Interviewer: The target is acyl carrier protein from Pseudomonadota: MEQVIDKALSDEAIVALLKRAYQFAKPEQADAAGRLTLDSTVESLGIDSLAALEMSGFVEEELDLHFQDDELVAIRSMRDLATLMRKHLDRRH

The starting nanobody, numbered sequentially along its chain, is: QVQLVESGGGLVQPGRSLRLSCAASGYTFRLGLVAWYRQAPGKQRELVASIILSGITNYADSVKGRFTISRDNGKNTVYLQMNSLKPEDTAVYYCNVPAKGYWGQGTQVTVSS

Predicted structure:
């Protein structure tokens, strides 16, 4: 039976990282970055294709991950991105 | 091959401090998340603290305010400063790189009178 191990990042830490990724991609949107939550949508944050690539790249660098293109096109909310991050951090090696 | 080596454990009296180190070969911390876990005899391994490349940290409730995780990217090393140690902190402490599944061998911390 496989033991359950605590997650290395809390939801709070993930949100903090996503706020920084958003600020990196949209430096003019400091107020929106401050209000970002896991329920924020790609549409509500005004994330276009370039910002999506910049945000995903920021996260990939910070966590040493690589997201596939088909994973990224499925992202519609910050919760979807957080789920993708956890998929890569929790997979067994 | 990446290798993680923990050091700095030992036997200390309650209320004292220890500083653990996790040194990595063949890996740059600017690219990843590093976590400290601990395991006491007969208990499940639990998260203590984690830090990402740019310095966002996360702590277990039981260690908040007493433990501090930090990193020195120039030395490819992550630290755990453990202050105000209690007997319940007694465990083997492991460093871990979750994105790659790498674990160190562990270092023993024993807090006892």
């Amino acid at each position: 039976m496989e033991q359950v191990i605590d997650k290395a990042l809390s939801d709070e830490a993930i949100v903090a990282l996503l706020k920084r990724a958003y600020q990196f991609a949209k430096p003019e949107q400091a107020d929106a970055a401050g209000r970002l939550t896991l329920d924020s949508t790609v549409e509500s944050l005004g994330i276009d294709s370039l910002a999506a690539l910049e945000m995903s790249g920021f996260v990939e660098e910070e966590l040493d991950l690589h997201f596939q293109d088909d994973e990224l096109v499925a992202i519609r909310s910050m919760r979807d991105l957080a789920t993708l991050m956890r998929k890569h951090l929790d997979r067994r090696h | 091959q990446v290798q993680l080596v923990e050091s700095g454990g030992g036997l200390v009296q309650p209320g004292r401090s220890l500083r653990l180190s996790c040194a990595a070969s063949g890996y740059t911390f600017r690219l990843g998340l590093v976590a400290w876990y601990r395991q006491a005899p007969g208990k499940q391994r639990e998260l203590v603290a984690s830090i990402i490349l740019s310095g966002i940290t996360n702590y277990a409730d039981s260690v908040k305010g007493r433990f501090t995780i930090s990193r020195d990217n120039g030395k490819n090393t992550v630290y755990l400063q453990m202050n105000s140690l209690k007997p319940e902190d007694t465990a083997v402490y492991y460093c871990n790189v979750p994105a790659k599944g790498y674990w160190g061998q562990g270092t023993q911390v024993t807090v006892s009178s």

Designer: Every structure and binding effect here comes from computation rather than measurement.

Interviewer: What does L33W, in the binder's CDR1, do?

Designer: It is predicted to be very harmful. Leucine rests against target Leu9 and Leu89, whereas tryptophan leaves the nanobody without a reliable placement. The double ring is probably too bulky for this hydrophobic spot. The starting design remains the incumbent.

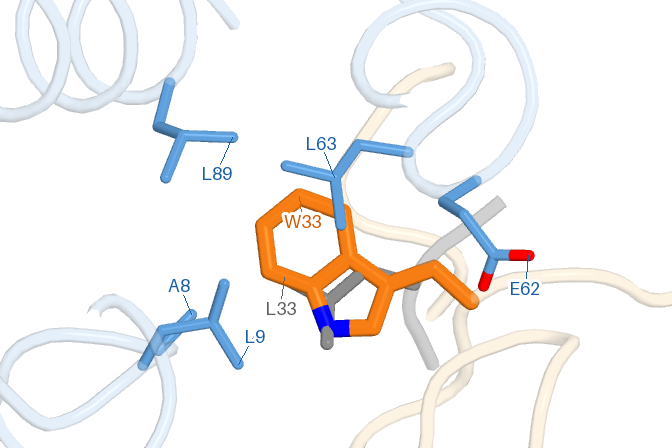
L33W is shown near target Leu9, Leu63 and Leu89, with the old side chain gray, the new one orange and target residues blue. Each close-up shows one of several predicted models, with close polar atoms joined by dashes; the discussion ignores those that don't recur across predictions.

Interviewer: How about F29R/K100R, in CDR1 and CDR3?

Designer: Predicted affinity rises, and this variant becomes the incumbent. Binder Phe29 has no lasting contact, but arginine there forms a salt bridge with target Asp64, while Arg100 preserves the lysine's bridge to the same residue. Binder Ala99 also settles against that aspartate, and binder Leu33 takes over from Pro98 in touching target Ala8. The added charge pairing is a plausible cause, though neither substitution is tested alone.

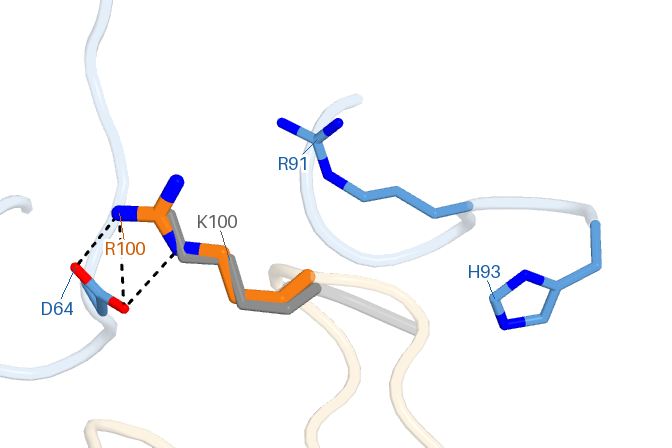
K100R is shown with target Asp64, Arg91 and His93.

Interviewer: On that background, what comes of N58L/Y102D, in CDR2 and CDR3?

Designer: The variant is predicted to bind more weakly. Binder Asn58, which hydrogen-bonds to target Ala8 and Ser10 in the starting design, only grazes them in the incumbent. Leucine lies against target Leu9 and Ser10, but its side chain cannot hydrogen-bond. Binder position 102 has no stable contact before or after, so the contacts leave the loss largely unexplained.

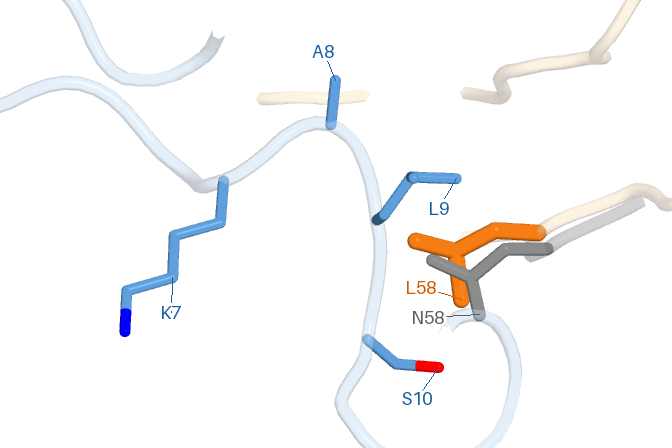
N58L appears beside target Ala8, Leu9 and Ser10.

Interviewer: And N58V/Y102N, at the same positions?

Designer: Predicted affinity falls sharply. Valine touches target Leu9, and binder position 102 still has no partner. Elsewhere, binder Leu33 loses target Ala8, and framework Tyr37 loses both its contact with target Ile5 and its hydrogen bond to the Asp6 backbone. Valine branches close to the main chain and may shift how this stretch of target sits.

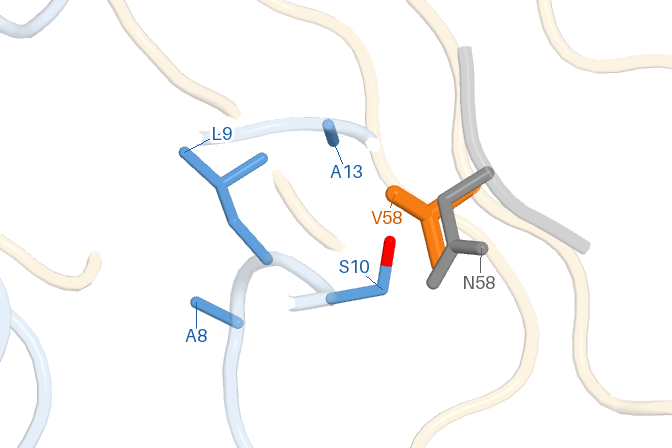
N58V appears with target Ala8, Leu9, Ser10 and Ala13.

Interviewer: What happens with I52R/L53H in CDR2?

Designer: The pair is predicted to impair binding severely. In the incumbent, binder Ile52 nestles against target Leu17, Glu62 and Leu63, and binder Leu53 against target Glu61 and Glu62. The variant yields no trustworthy complex. Arginine might seem suited to the glutamates, but its long, charged side chain may fit poorly beside the leucines.

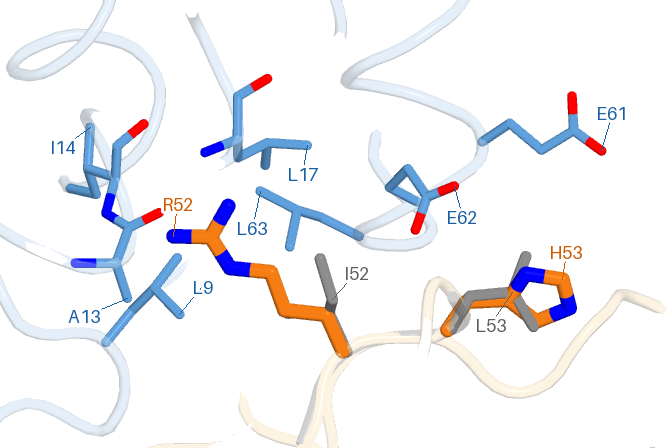
I52R/L53H is overlaid on the incumbent's pose near target Leu17, Glu61, Glu62 and Leu63.

Interviewer: What about Y27E/G32E in CDR1?

Designer: That is predicted to be harmful. Binder Tyr27's hydrogen bond to target Asp64 disappears. Glutamate at binder position 32 meets target Glu62, Leu63 and Asp64 more fully than glycine does, but brings its negative charge close to the aspartate. Binder Leu53 also loses its contact with target Glu61 and a backbone hydrogen bond to Glu62. Repulsion and lost bonds probably outweigh the added packing.

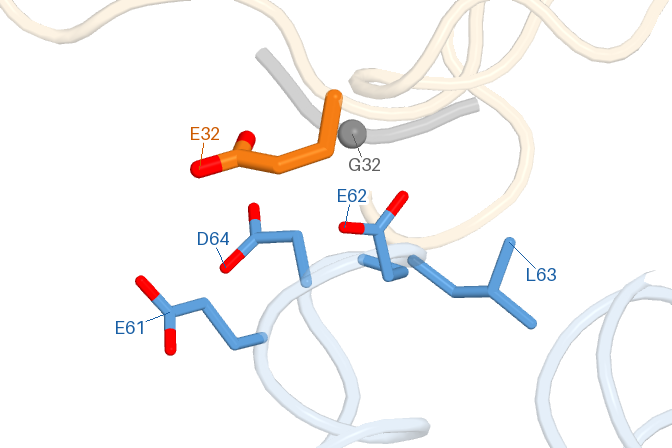
G32E is drawn with target Glu61, Glu62, Leu63 and Asp64.

Interviewer: How does Y27D/Y102R fare?

Designer: Predicted affinity falls. Aspartate at binder position 27 gives up the hydrogen bond to target Asp64, and arginine at 102 finds no regular partner, like the tyrosine before it. Both acidic replacements for binder Tyr27 thus accompany a loss, suggesting that a hydrogen-bond donor suits this acidic neighborhood better, although each comes with another substitution.

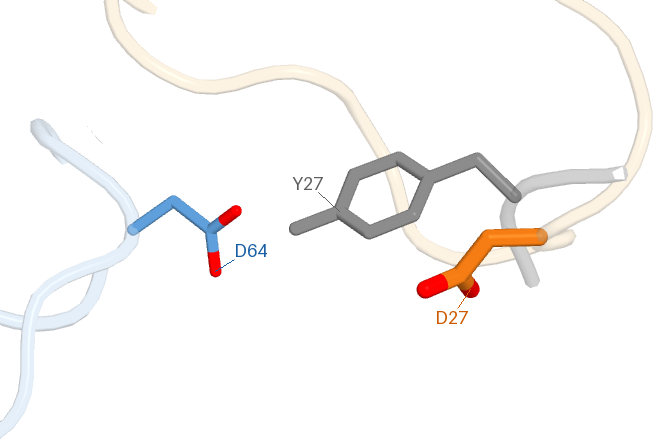
Y27D is drawn with target Asp64.

Interviewer: What is the effect of I52T/P98V, in CDR2 and CDR3?

Designer: This variant is predicted to bind more tightly and becomes the incumbent. Threonine gives up isoleucine's contacts with target Leu17 and Leu63 but hydrogen-bonds to Glu62. Valine sits against target Ala8 and Leu89, which proline only brushes. Binder Leu33 gains target Leu63, binder Ser50 closes against target Ala8, and binder Asn58 regains its hydrogen bond to that alanine's backbone. A hydroxyl facing a carboxylate and a better-filled hydrophobic patch could both contribute.

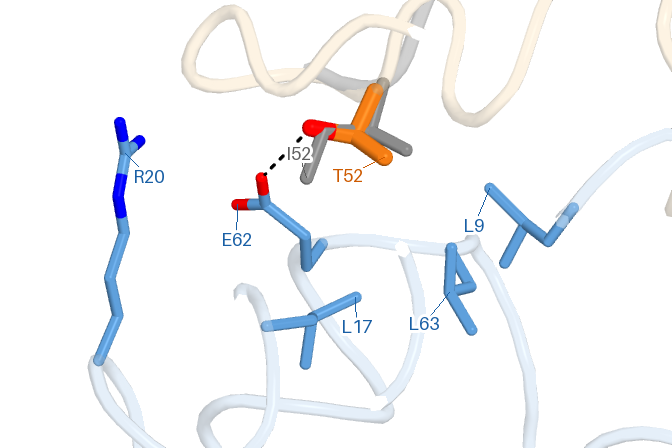
I52T is shown among target Leu17, Arg20, Glu62 and Leu63.

Interviewer: From there, what does N58L/V98L do?

Designer: It is predicted to weaken binding greatly. Binder position 58 loses its hydrogen bonds to target Ser10 and the Ala8 backbone, and leucine at 98, although larger than valine, only skims target Ala8 and Leu89. Framework Tyr37 and Leu47 also lose their hydrogen bonds to target Asp6. Extra hydrophobic bulk seems a poor exchange for polar bonds and a close fit.

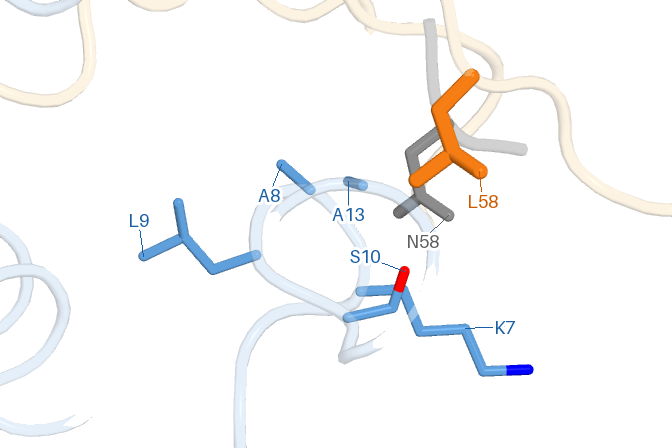
N58L is shown alongside target Lys7, Ala8, Ser10 and Ala13.

Interviewer: And G32R/V98E?

Designer: Predicted affinity drops steeply. Arginine adds a salt bridge and a hydrogen bond to target Glu61 and lies along Glu62, Leu63 and Asp64. However, glutamate at binder position 98 keeps target Ala8 but loses Leu89, and binder Tyr37 and Leu53 lose hydrogen bonds to the target backbone. Placing a charge in a hydrophobic patch may be costly, or the arginine may crowd the interface. A new salt bridge does not guarantee a gain.

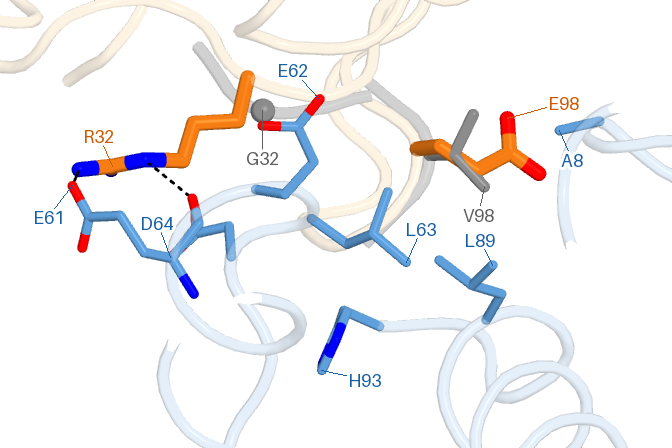
G32R/V98E appears with target Ala8, Glu61, Asp64 and Leu89.

Interviewer: What about S54R/G55L in CDR2?

Designer: The pair is predicted to be very harmful. Binder Ser54 hydrogen-bonds to target Arg20 and Glu62, while binder Gly55 lightly touches that glutamate. With both replaced, no convincing binding arrangement emerges. The new arginine could repel target Arg20, and the loop may lack room for two large side chains.

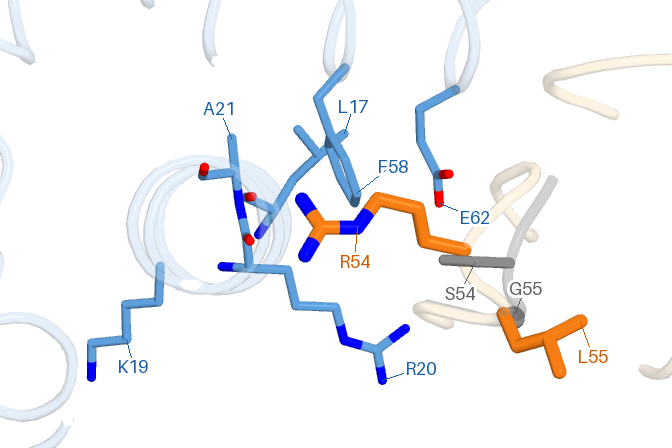
S54R/G55L is superimposed on the incumbent's pose near target Leu17, Arg20 and Glu62.

Interviewer: How does L33I/I56M, in CDR1 and CDR2, compare with the incumbent?

Designer: It is predicted to bind more weakly. Isoleucine at binder position 33 keeps target Leu9 and Leu63 but loses Ala8 and Leu89. Methionine at 56 retains the same partners on the target helix, Ala13, Ala16, Leu17 and Arg20. The contacts point toward the altered branching at 33, though methionine may share responsibility.

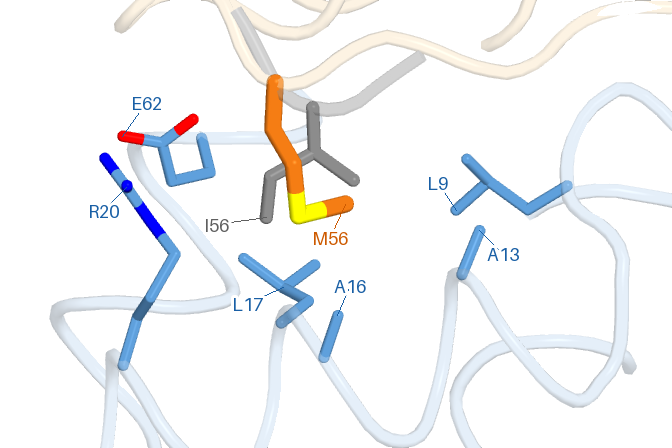
I56M is drawn beside target Ala13, Ala16, Leu17 and Arg20.

Interviewer: What does L33F do on its own?

Designer: It is predicted to impair binding. Phenylalanine reaches target Ala8, Leu9, Leu63 and Leu89 just as leucine does, but binder Ser50 loses its packing with target Ala8, and binder Ile56 with target Ala13. The ring may nudge the surfaces apart. Together with tryptophan and isoleucine, this suggests that leucine's shape matters as well as its hydrophobicity.

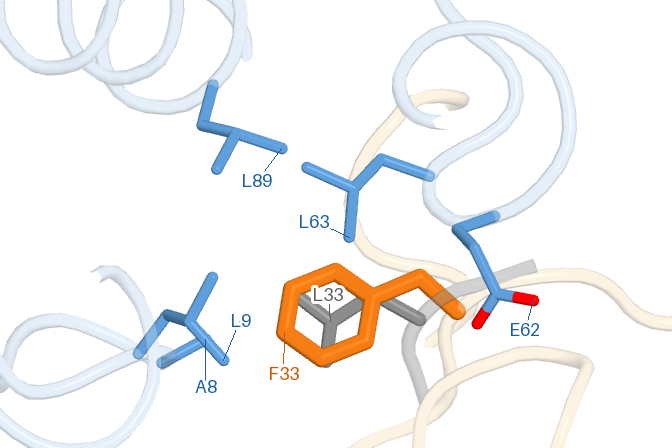
L33F is shown amid target Ala8, Leu9, Leu63 and Leu89.

Interviewer: What comes of I56H/A99W, in CDR2 and CDR3?

Designer: Predicted affinity falls a long way. Binder Ile56 covers the target helix from Ala13 to Arg20, and binder Ala99 touches target Asp64 while its backbone hydrogen-bonds to target Arg92. The variant cannot be placed with confidence. Histidine may be too polar for the helix face, tryptophan too large for alanine's space, or both.

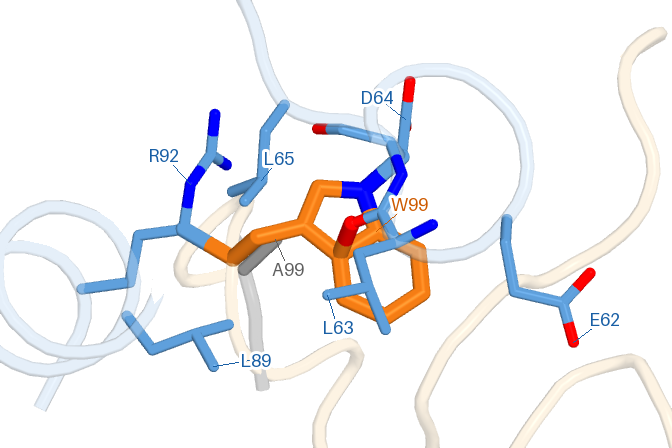
A99W appears near target Asp64, Leu89 and Arg92.

Interviewer: And G32P, in CDR1?

Designer: That substitution is predicted to be helpful and joins the incumbent. Proline rests against target Leu63 and Asp64, which glycine hardly reaches. Binder Arg29 gains a salt bridge to target Glu61 and a hydrogen bond to its backbone, although binder Thr52 loses packing with target Glu62 and binder Leu53 loses a hydrogen bond to that residue's backbone. Unlike glutamate or arginine, proline is compact and uncharged, and it may also stiffen the loop in a useful shape.

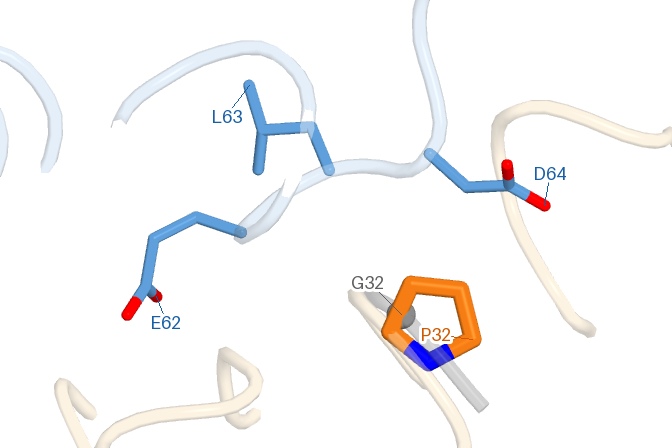
G32P is drawn with target Glu62, Leu63 and Asp64.

Interviewer: With proline in place, what does Y27A/I56R do?

Designer: The variant is predicted to bind far more weakly and has no dependable modelled pose. Alanine removes the hydroxyl that bonds to target Asp64. Arginine puts a charge where isoleucine meets target Ala13, Ala16 and Leu17, next to the positive Arg20. Either change could account for the loss.

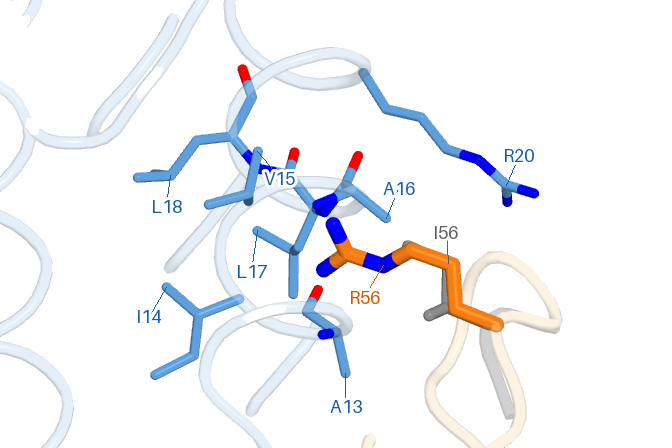
I56R is laid onto the incumbent's pose beside target Ala13, Ala16, Leu17 and Arg20.

Interviewer: What about S54D/N58R in CDR2?

Designer: It is predicted to impair binding severely, so the incumbent stays. Binder Ser54 hydrogen-bonds to target Arg20 and Glu62, and binder Asn58 to target Ser10 and the Ala8 backbone, but the variant has no well-defined docking position. Aspartate might attract the target's arginine yet repel its glutamate, and arginine is probably too long to reproduce asparagine's bonds.

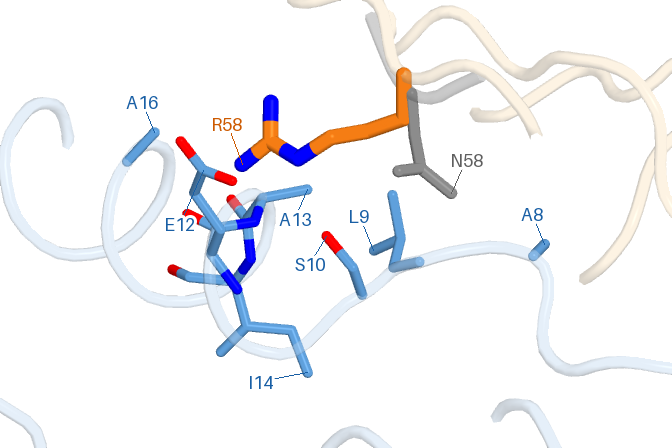
N58R is overlaid on the incumbent's pose near target Ala8, Ser10, Glu12 and Ala13.

Interviewer: Which design is best overall?

Designer: The one carrying F29R/G32P/I52T/P98V/K100R. It has a confidently modelled interface and is predicted to bind far more tightly than the start. Its sequence is: QVQLVESGGGLVQPGRSLRLSCAASGYTRRLPLVAWYRQAPGKQRELVASITLSGITNYADSVKGRFTISRDNGKNTVYLQMNSLKPEDTAVYYCNVVARGYWGQGTQVTVSS

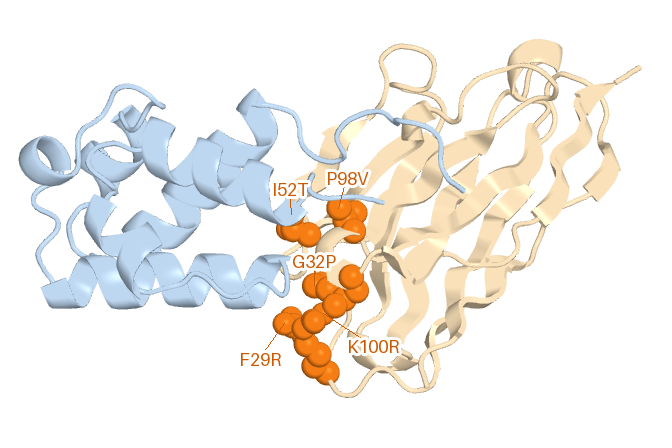
The whole final complex is shown with the target pale blue, the binder pale orange and side chains that differ from the start as orange spheres.

Interviewer: What does this target want from a binder?

Designer: The predictions favor positive charges and hydrogen-bond donors around the target's acidic Glu61, Glu62 and Asp64. Binder Arg29 and Arg100 supply the salt bridges, and Tyr27, Thr52 and Ser54 the hydroxyls, with compact Pro32 alongside.

They also favor modest aliphatic side chains on the hydrophobic surfaces: binder Leu33 against target Leu9, Leu63 and Leu89, binder Val98 against target Ala8 and Leu89, and binder Ile56 along the target helix. Binder Tyr37, Leu47, Ser50 and Asn58 hold the target's N-terminal loop through hydrogen bonds worth preserving.

They disfavor aromatic rings at binder position 33. With less certainty, because the substitutions come in pairs, they also disfavor acids at 27, charges at 32, 52, 54, 56 or 98, bulk at 55 or 99, and hydrophobic or long replacements for Asn58.